# Fitting a minibinder to a surface of mixed polarity

How does a small protein cover greasy side chains that lie among charged ones? Burying nonpolar surface is favorable, but a polar group stripped of water needs a new partner. Our site poses this problem across the helices, strands and loops of a pyridoxamine 5'-phosphate oxidase family protein from Lactobacillus intestinalis.

The target, possibly one domain of the protein: MRKEIPVLTDDLIKEKFLDIIVASFQTMIFATIDDNNHGHSNAADIELRDGEKLVFSTIVNGAFYNRLKKHPYISITGLKGDKTMNSLAFTVNGKVKEVDSSYLNKIYETHPEMKDIDATDPDSSKDTLRPFAIEPIDGQVYY

The starting minibinder, 64 residues long: MIRPVFEDGVVYLELDPDVTEEEIDEFLDRFADLYLEEAGFSEEESEAFRAFFRRPGRIRRRER

The predicted pose of the binder on its target:
């Protein structure tokens, strides 16, 4: 069978880079704005990827949740490396939207430790978490 | 500095004004290796990676 030369596209390169960041970074910095256009940042995880969508969850009606609902734009940043070697950093800017609860089921299937956390943290459960998806708009890599 | 950027559905390399052709080739090798090692690219896909960025409009040098 003759090997075919692959056709690379913008979407494929972007999609595979998203695979790299989800596989390589556990905790990232999420940046949002409040009603006064002041920035807020917090550490959180991307729990899964669905196509170009980066999926995470947060507690309903918390400050972060409310900022996402009202100002649905987010920037996420990751930094990986050590003092002796190369580093990899990225920024991805995107529009964020609350997504169907089936995504929360997928998060729990992918991260079974979430059930253990639920058992010990009264604020962490399927009843209090809401899933969100980031659709990337643009981004850049520092390598 | 060489920065991969994705923007408006396009992926390209943004270069500072003084970046040499040798530096571009070295960067493309490292960036292709990242995809080979971490994203499951085949050797054929990694070879095509360099050609992709050498197509028109994929390398954009910043002005001084």
């Amino acid at each position: 069978m003759r090997k075919e030369i692959p056709v690379l596209t913008d979407d494929l390169i972007k999609e595979k880079f998203l695979d790299i960041i989800v596989a390589s970074f556990q905790t990232m910095i999420f940046a949002t704005i409040d009603d006064n256009n002041h920035g807020h940042s917090n550490a959180a995880d991307i729990e899964l990827r669905d196509g170009e969508k980066l999926v995470f969850s947060t507690i309903v009606n918390g400050a972060f949740y409310n900022r996402l609902k009202k100002h649905p734009y987010i920037s996420i940043t990751g930094l990986k490396g050590d003092k002796t070697m190369n580093s990899l950093a990225f920024t991805v800017n995107g529009k964020v939207k609350e997504v169907d609860s089936s995504y929360l089921n997928k998060i729990y299937e992918t991260h079974p430790e979430m059930k253990d956390i639920d058992a010990t943290d009264p604020d962490s459960s399927k009843d209090t978490l809401r899933p969100f998806a980031i659709e990337p708009i643009d981004g850049q890599v520092y390598y | 500095m060489i920065r991969p950027v994705f923007e408006d559905g396009v992926v390209y390399l943004e270069l500072d004004p003084d970046v040499t052709e040798e530096e571009i080739d070295e960067f493309l090798d490292r960036f292709a290796d990242l995809y080979l090692e971490e994203a499951g690219f085949s050797e054929e896909e990694s070879e095509a990676f360099r050609a992709f960025f050498r197509r028109p409009g994929r390398i954009r040098r910043r002005e001084r």

All structures and binding outcomes here come from computation, with nothing measured. Each trial modifies the incumbent, meaning the best design so far, and substitutions always refer to the binder.

## Trial 1: Y35N

Compared with the incumbent, the binder carrying Y35N shows a large predicted loss of affinity. Y35, in the binder's first helix, lies against target I13, K16, F17 and I20 and hydrogen bonds to the I13 backbone. With asparagine, no reliable bound structure emerges. This short amide probably cannot replace the ring's reach or nonpolar surface.

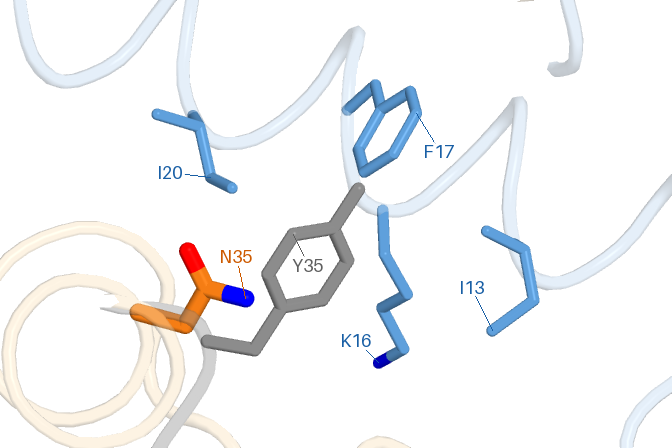
Y35N beside target I13, K16, F17 and I20, with the old side chain gray, the new one orange and target residues blue. Throughout, dashed lines are the polar contacts of just the one model drawn; the text counts only contacts that most of the models share.

## Trial 2: V10E+L15V

The modelled interaction between the target and the V10E+L15V variant suffers. Both positions lie in the binder's second strand. Residue 10 only grazes target D10 before and after, and residue 15 has no lasting target contact in either form. Charge repulsion or poorer packing within the binder could be responsible, but the contacts do not settle it.

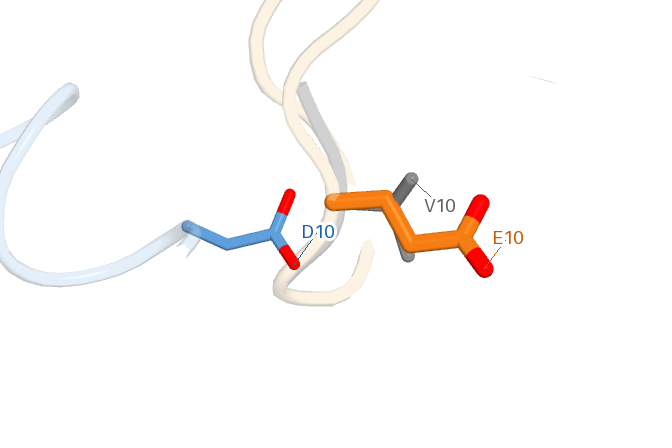
V10E near target D10.

## Trial 3: F6Y

F6Y is predicted to impair binding severely. F6, in the binder's first strand, nestles among target K14, V92, D138 and G139 and makes a backbone hydrogen bond with G139. The tyrosine variant cannot be placed on the target with confidence. Only a hydroxyl is added, so this pocket may lack the room or a partner for it.

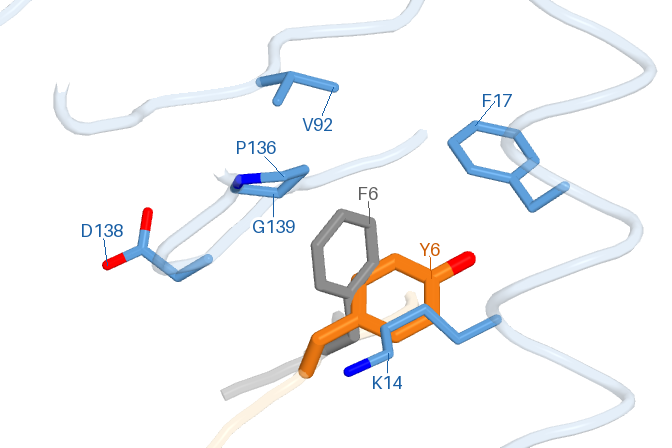
F6Y among target K14, F17, V92, P136, D138 and G139.

## Trial 4: F27D+E44N

Relative to the incumbent, F27D+E44N shows a steep drop in computed affinity. In the binder's first helix, F27 rests on target Y143. In its second, E44 touches target P6 and forms a salt bridge with target K3. The variant gives up both an aromatic ring and a charge pair and yields no dependable complex, so we cannot divide the blame.

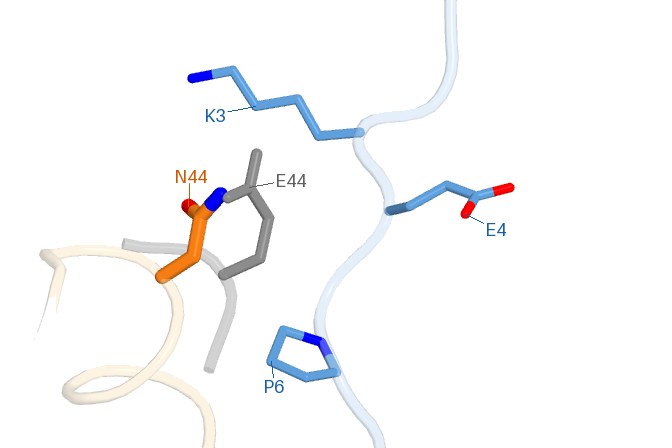
E44N near target K3, E4 and P6.

## Trial 5: R30E+F41Q

The predicted interaction with the R30E+F41Q variant suffers greatly. Binder R30 lies along target Y143, while F41, in the loop between the helices, covers target L8 and K16. Neither replacement keeps a stable contact, and binder Y35 loses its hydrogen bond and part of its packing. The disturbance thus extends beyond the substituted positions.

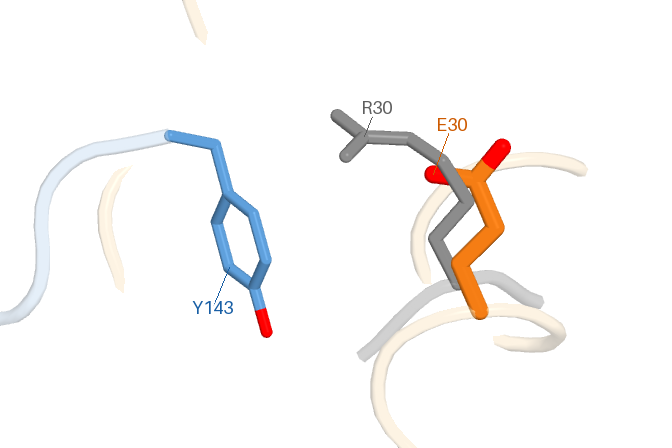
R30E beside target Y143.

## Trial 6: P4L+E37R

P4L+E37R is predicted to improve binding greatly. In the first strand, L4 keeps proline's backbone hydrogen bond with target V141, though not its packing. Residue 37, in the first helix, has no persistent target contact before or after. Elsewhere, binder F31 gains target L88 and V141, binder E38 hydrogen bonds to target S24, and binder F27 leaves target Y143.

Leucine suits a strand better than proline, which lacks a backbone NH, and arginine reduces the binder's net negative charge. Either might help the binder settle. Both substitutions enter the new incumbent.

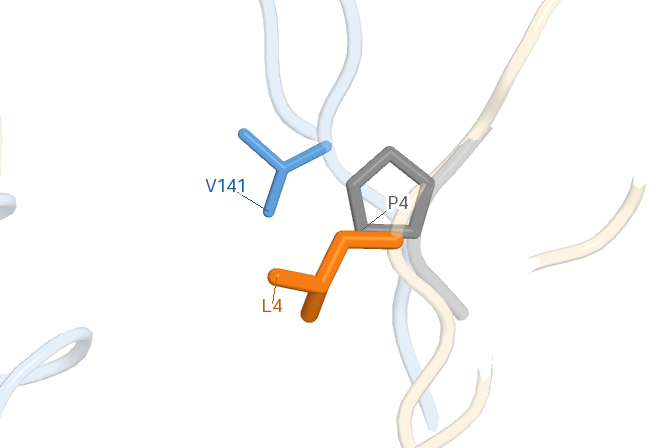
P4L beside target V141.

## Trial 7: M1V+E38Q

Against the new incumbent, M1V+E38Q shows a loss of predicted affinity. At the binder's N terminus, valine touches target Y142 as methionine does. In the first helix, Q38 retains the hydrogen bond to target S24 but loses contact with target I20. That lost packing, the missing charge or the shorter terminal residue could each contribute.

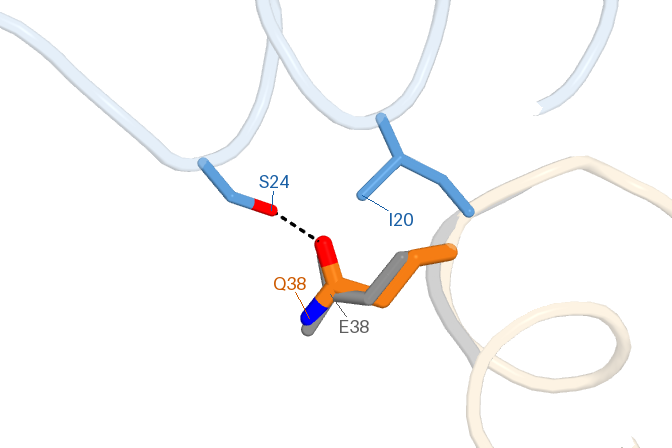
E38Q near target I20 and S24.

## Trial 8: R3K

The computed interaction with the R3K variant is essentially unaffected. R3, in the binder's first strand, leans on target Q140. Lysine keeps this contact, adds a hydrogen bond to Q140 and reaches target Y142. Extra contacts need not bring a net gain, and the incumbent retains arginine.

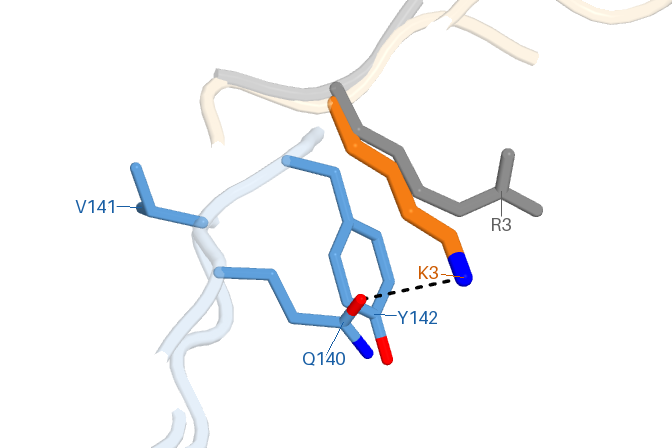
R3K alongside target Q140, V141 and Y142.

## Trial 9: F52Y

F52Y is expected to weaken binding sharply. F52, in the binder's second helix, sits against target L8, T9, D10 and I13. Tyrosine hydrogen bonds to D10 but loses packing on T9 and D10, while binder L34 parts from target I20 and L88. Accommodating a hydroxyl at the ring's tip may shift the binder at a cost the new bond cannot repay.

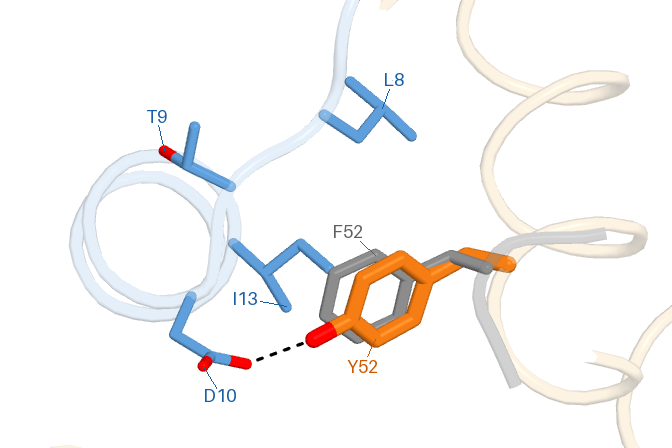
F52Y against target L8, T9, D10 and I13.

## Trial 10: F53I

Compared with the incumbent, F53I shows a large loss of modelled affinity. F53, also in the second helix, touches target I13, and isoleucine does not hold that contact. Binder F49 moves onto I13, but binder Y35 stops packing there. Hydrophobicity alone seems insufficient: the shorter, branched side chain probably lacks the necessary reach and shape.

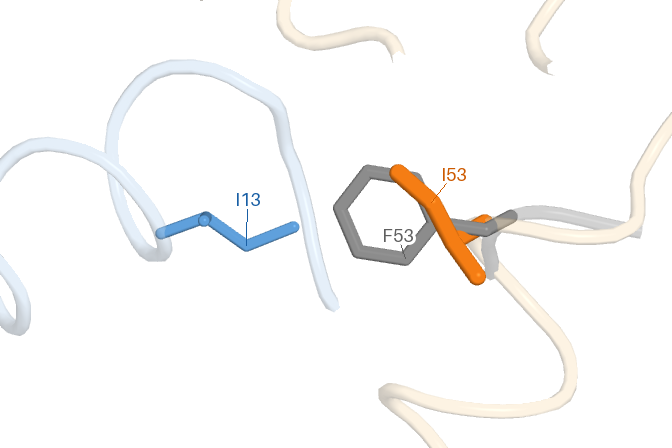
F53I near target I13.

## Trial 11: Y35Q+E44D

The predicted interaction with the Y35Q+E44D variant suffers. Q35 abandons tyrosine's place on the target helix spanning I13 to I20, instead touching target L88 and hydrogen bonding to target K80. D44 merely brushes target K3, I5 and P6, whereas glutamate rests on P6. Losing the ring is a plausible cause, consistent with trial 1, although this pair does not isolate it.

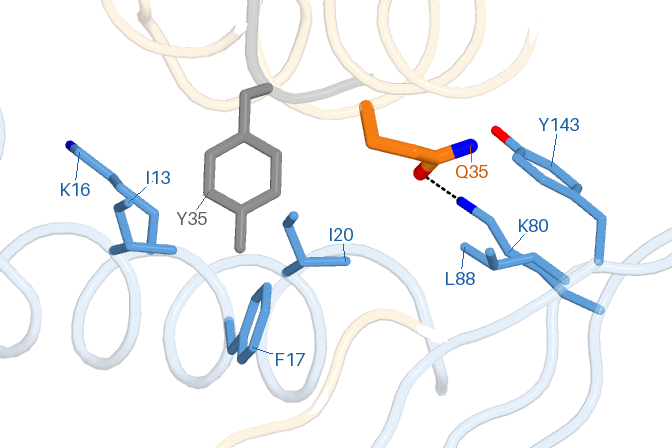
Y35Q with target I13, K16, F17, I20, K80, L88 and Y143.

## Trial 12: R30D+A48Q

R30D+A48Q is predicted to impair binding badly. D30 still touches target Y143. In the second helix, Q48 keeps alanine's contact with target L8 and adds hydrogen bonds to the backbone of target P6 and L8, but binder E44 and E45 lose P6. Glutamine may wedge the helix away from this loop. Alternatively, an acid at position 30, also present in trial 5, may be unfavorable.

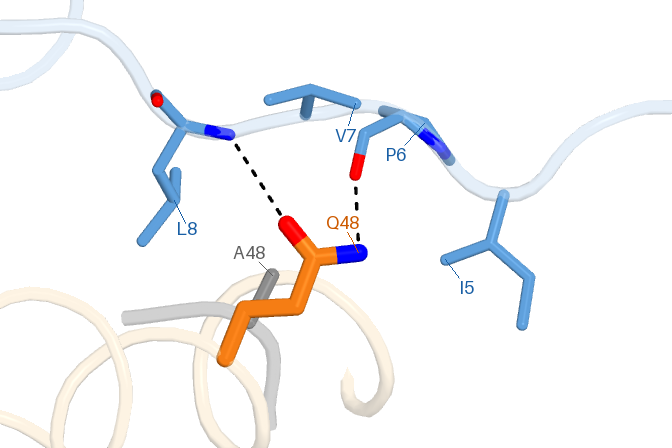
A48Q beside target I5, P6, V7 and L8.

## Trial 13: F31M

Relative to the incumbent, F31M shows a gain in predicted affinity. F31, in the first helix, contacts target L88, V141 and Y143, and methionine keeps only V141. Meanwhile, binder F27 returns to target Y143 and binder F49 meets target I13. Those additions also appear in trial 10, so they cannot alone explain the gain. A flexible nonpolar chain may simply fit with less strain. F31M joins the incumbent.

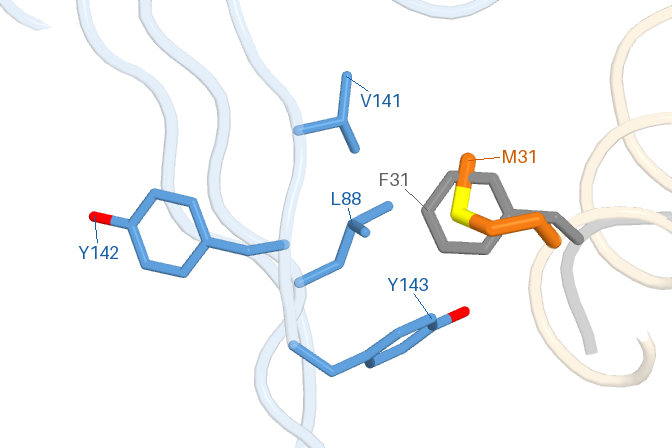
F31M near target L88, V141, Y142 and Y143.

## Trial 14: F52W

The modelled interaction with the F52W variant is about unchanged. Tryptophan preserves packing on target L8, T9, D10 and I13 and adds a hydrogen bond to the L8 backbone, while binder E38 loses a salt bridge with target K80. Since a larger ring is tolerated, tyrosine's penalty probably reflects its hydroxyl placement more than its bulk. The incumbent keeps F52.

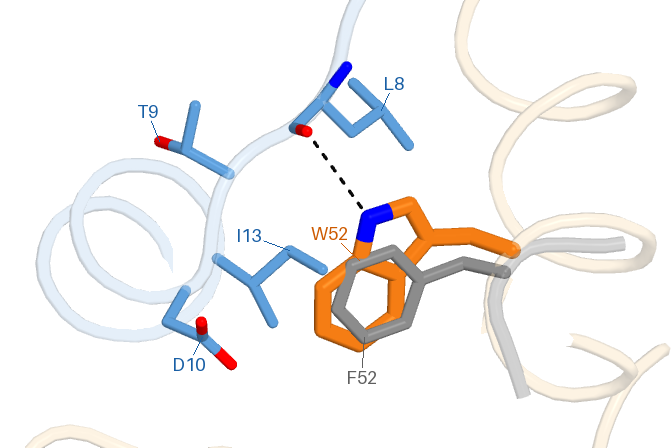
F52W against target L8, T9, D10 and I13.

## Trial 15: L34A

L34A is expected to impair binding. From the first helix, L34 spans target I20 and L88, whereas alanine scarcely reaches I20. Alanine suits helices well, so the likely cost is the lost nonpolar packing.

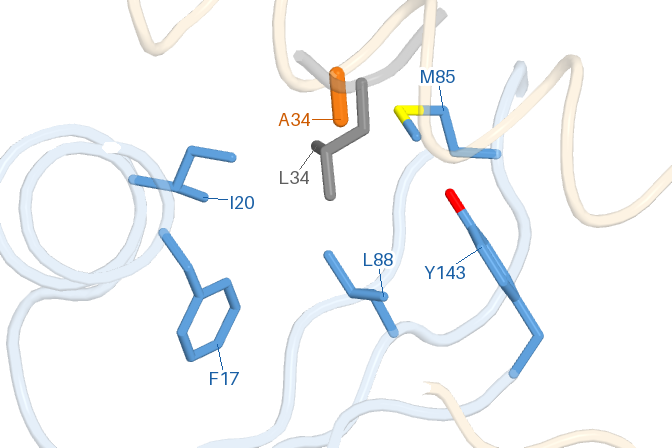
L34A among target F17, I20, M85, L88 and Y143.

## Trial 16: E44R

Compared with the incumbent, E44R shows no clear change in computed affinity. Arginine exchanges glutamate's packing on target P6 for glancing contacts from target K3 to P6, and binder R30 loses a hydrogen bond to target N86. Tolerance of a charge reversal suggests that position 44 contributes little in this design. E44 stays.

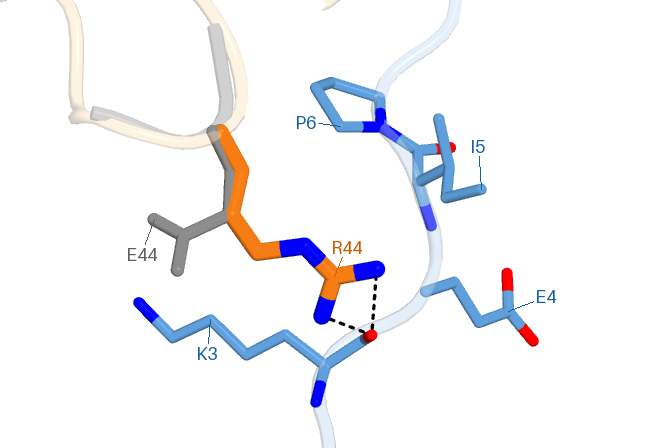
E44R near target K3, E4, I5 and P6.

## Trial 17: V10E

The predicted interaction with the V10E variant is largely unaffected. Like valine, glutamate only skims target D10, and the bond from binder R30 to target N86 again disappears. This points toward L15V as the liability in trial 2, although the incumbent has changed since then. V10 is retained.

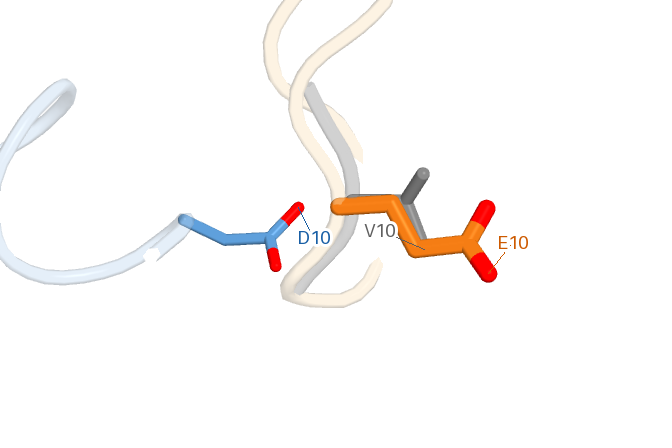
V10E near target D10.

## Trial 18: R3K

R3K is predicted to make no real difference to binding. In this incumbent, arginine already hydrogen bonds to target Q140 and lies against Q140 and Y142, and lysine does the same. Either long, basic side chain appears adequate, so R3 remains.

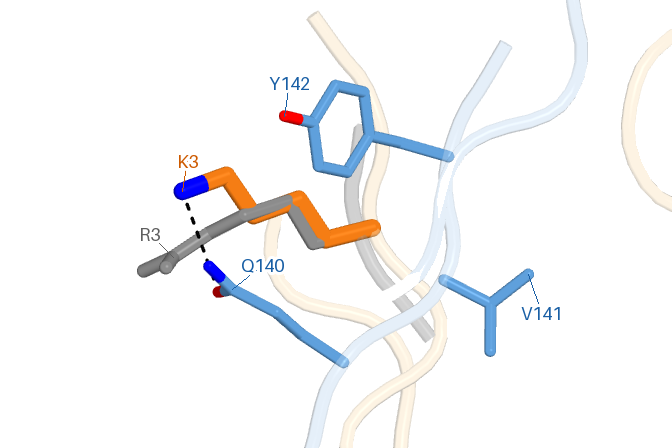
R3K alongside target Q140, V141 and Y142.

## What this target asks of a binder

The best design overall comes from trial 13 and carries P4L+F31M+E37R. Its interface is modelled with confidence, and its predicted binding is much better than that of the starting design.

Its sequence: MIRLVFEDGVVYLELDPDVTEEEIDEFLDRMADLYLREAGFSEEESEAFRAFFRRPGRIRRRER

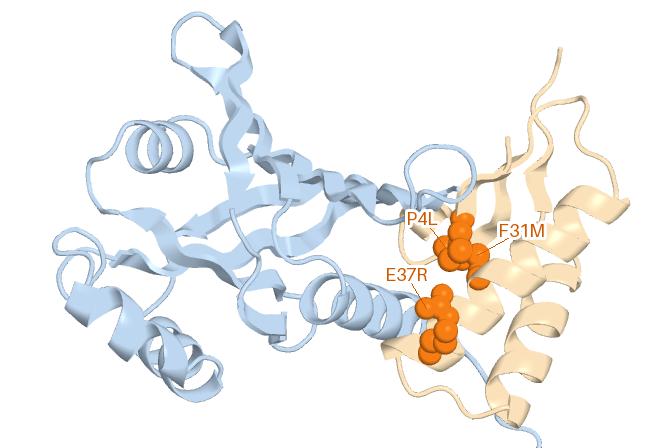
The whole final complex, with the target pale blue, the binder pale orange and side chains that differ from the start shown as orange spheres.

The predictions favor a binder strand that pairs with the target's, with the backbones of binder L4 and F6 bonding to target V141 and G139, and phenylalanine filling the pocket by target V92. The benefit of L4 remains inseparable from that of binder R37.

They also favor broad nonpolar coverage of the target's helix and neighboring loop. On the binder, this means tyrosine at 35 against target I13 to I20, leucine at 34 bridging target I20 and L88, phenylalanine at 53 on target I13, and phenylalanine or tryptophan at 52 near target L8. At 31, flexible methionine is preferred to phenylalanine. Binder positions 3, 10 and 44 tolerate the charged replacements tested singly.

The models argue against tyrosine at binder positions 6 and 52, and against shorter side chains at 34, 35 and 53. Paired substitutions suggest, less firmly, keeping binder L15, F27, R30, E38, F41 and A48. Above all, the predictions favor preserving close nonpolar fit over trading it for another hydrogen bond.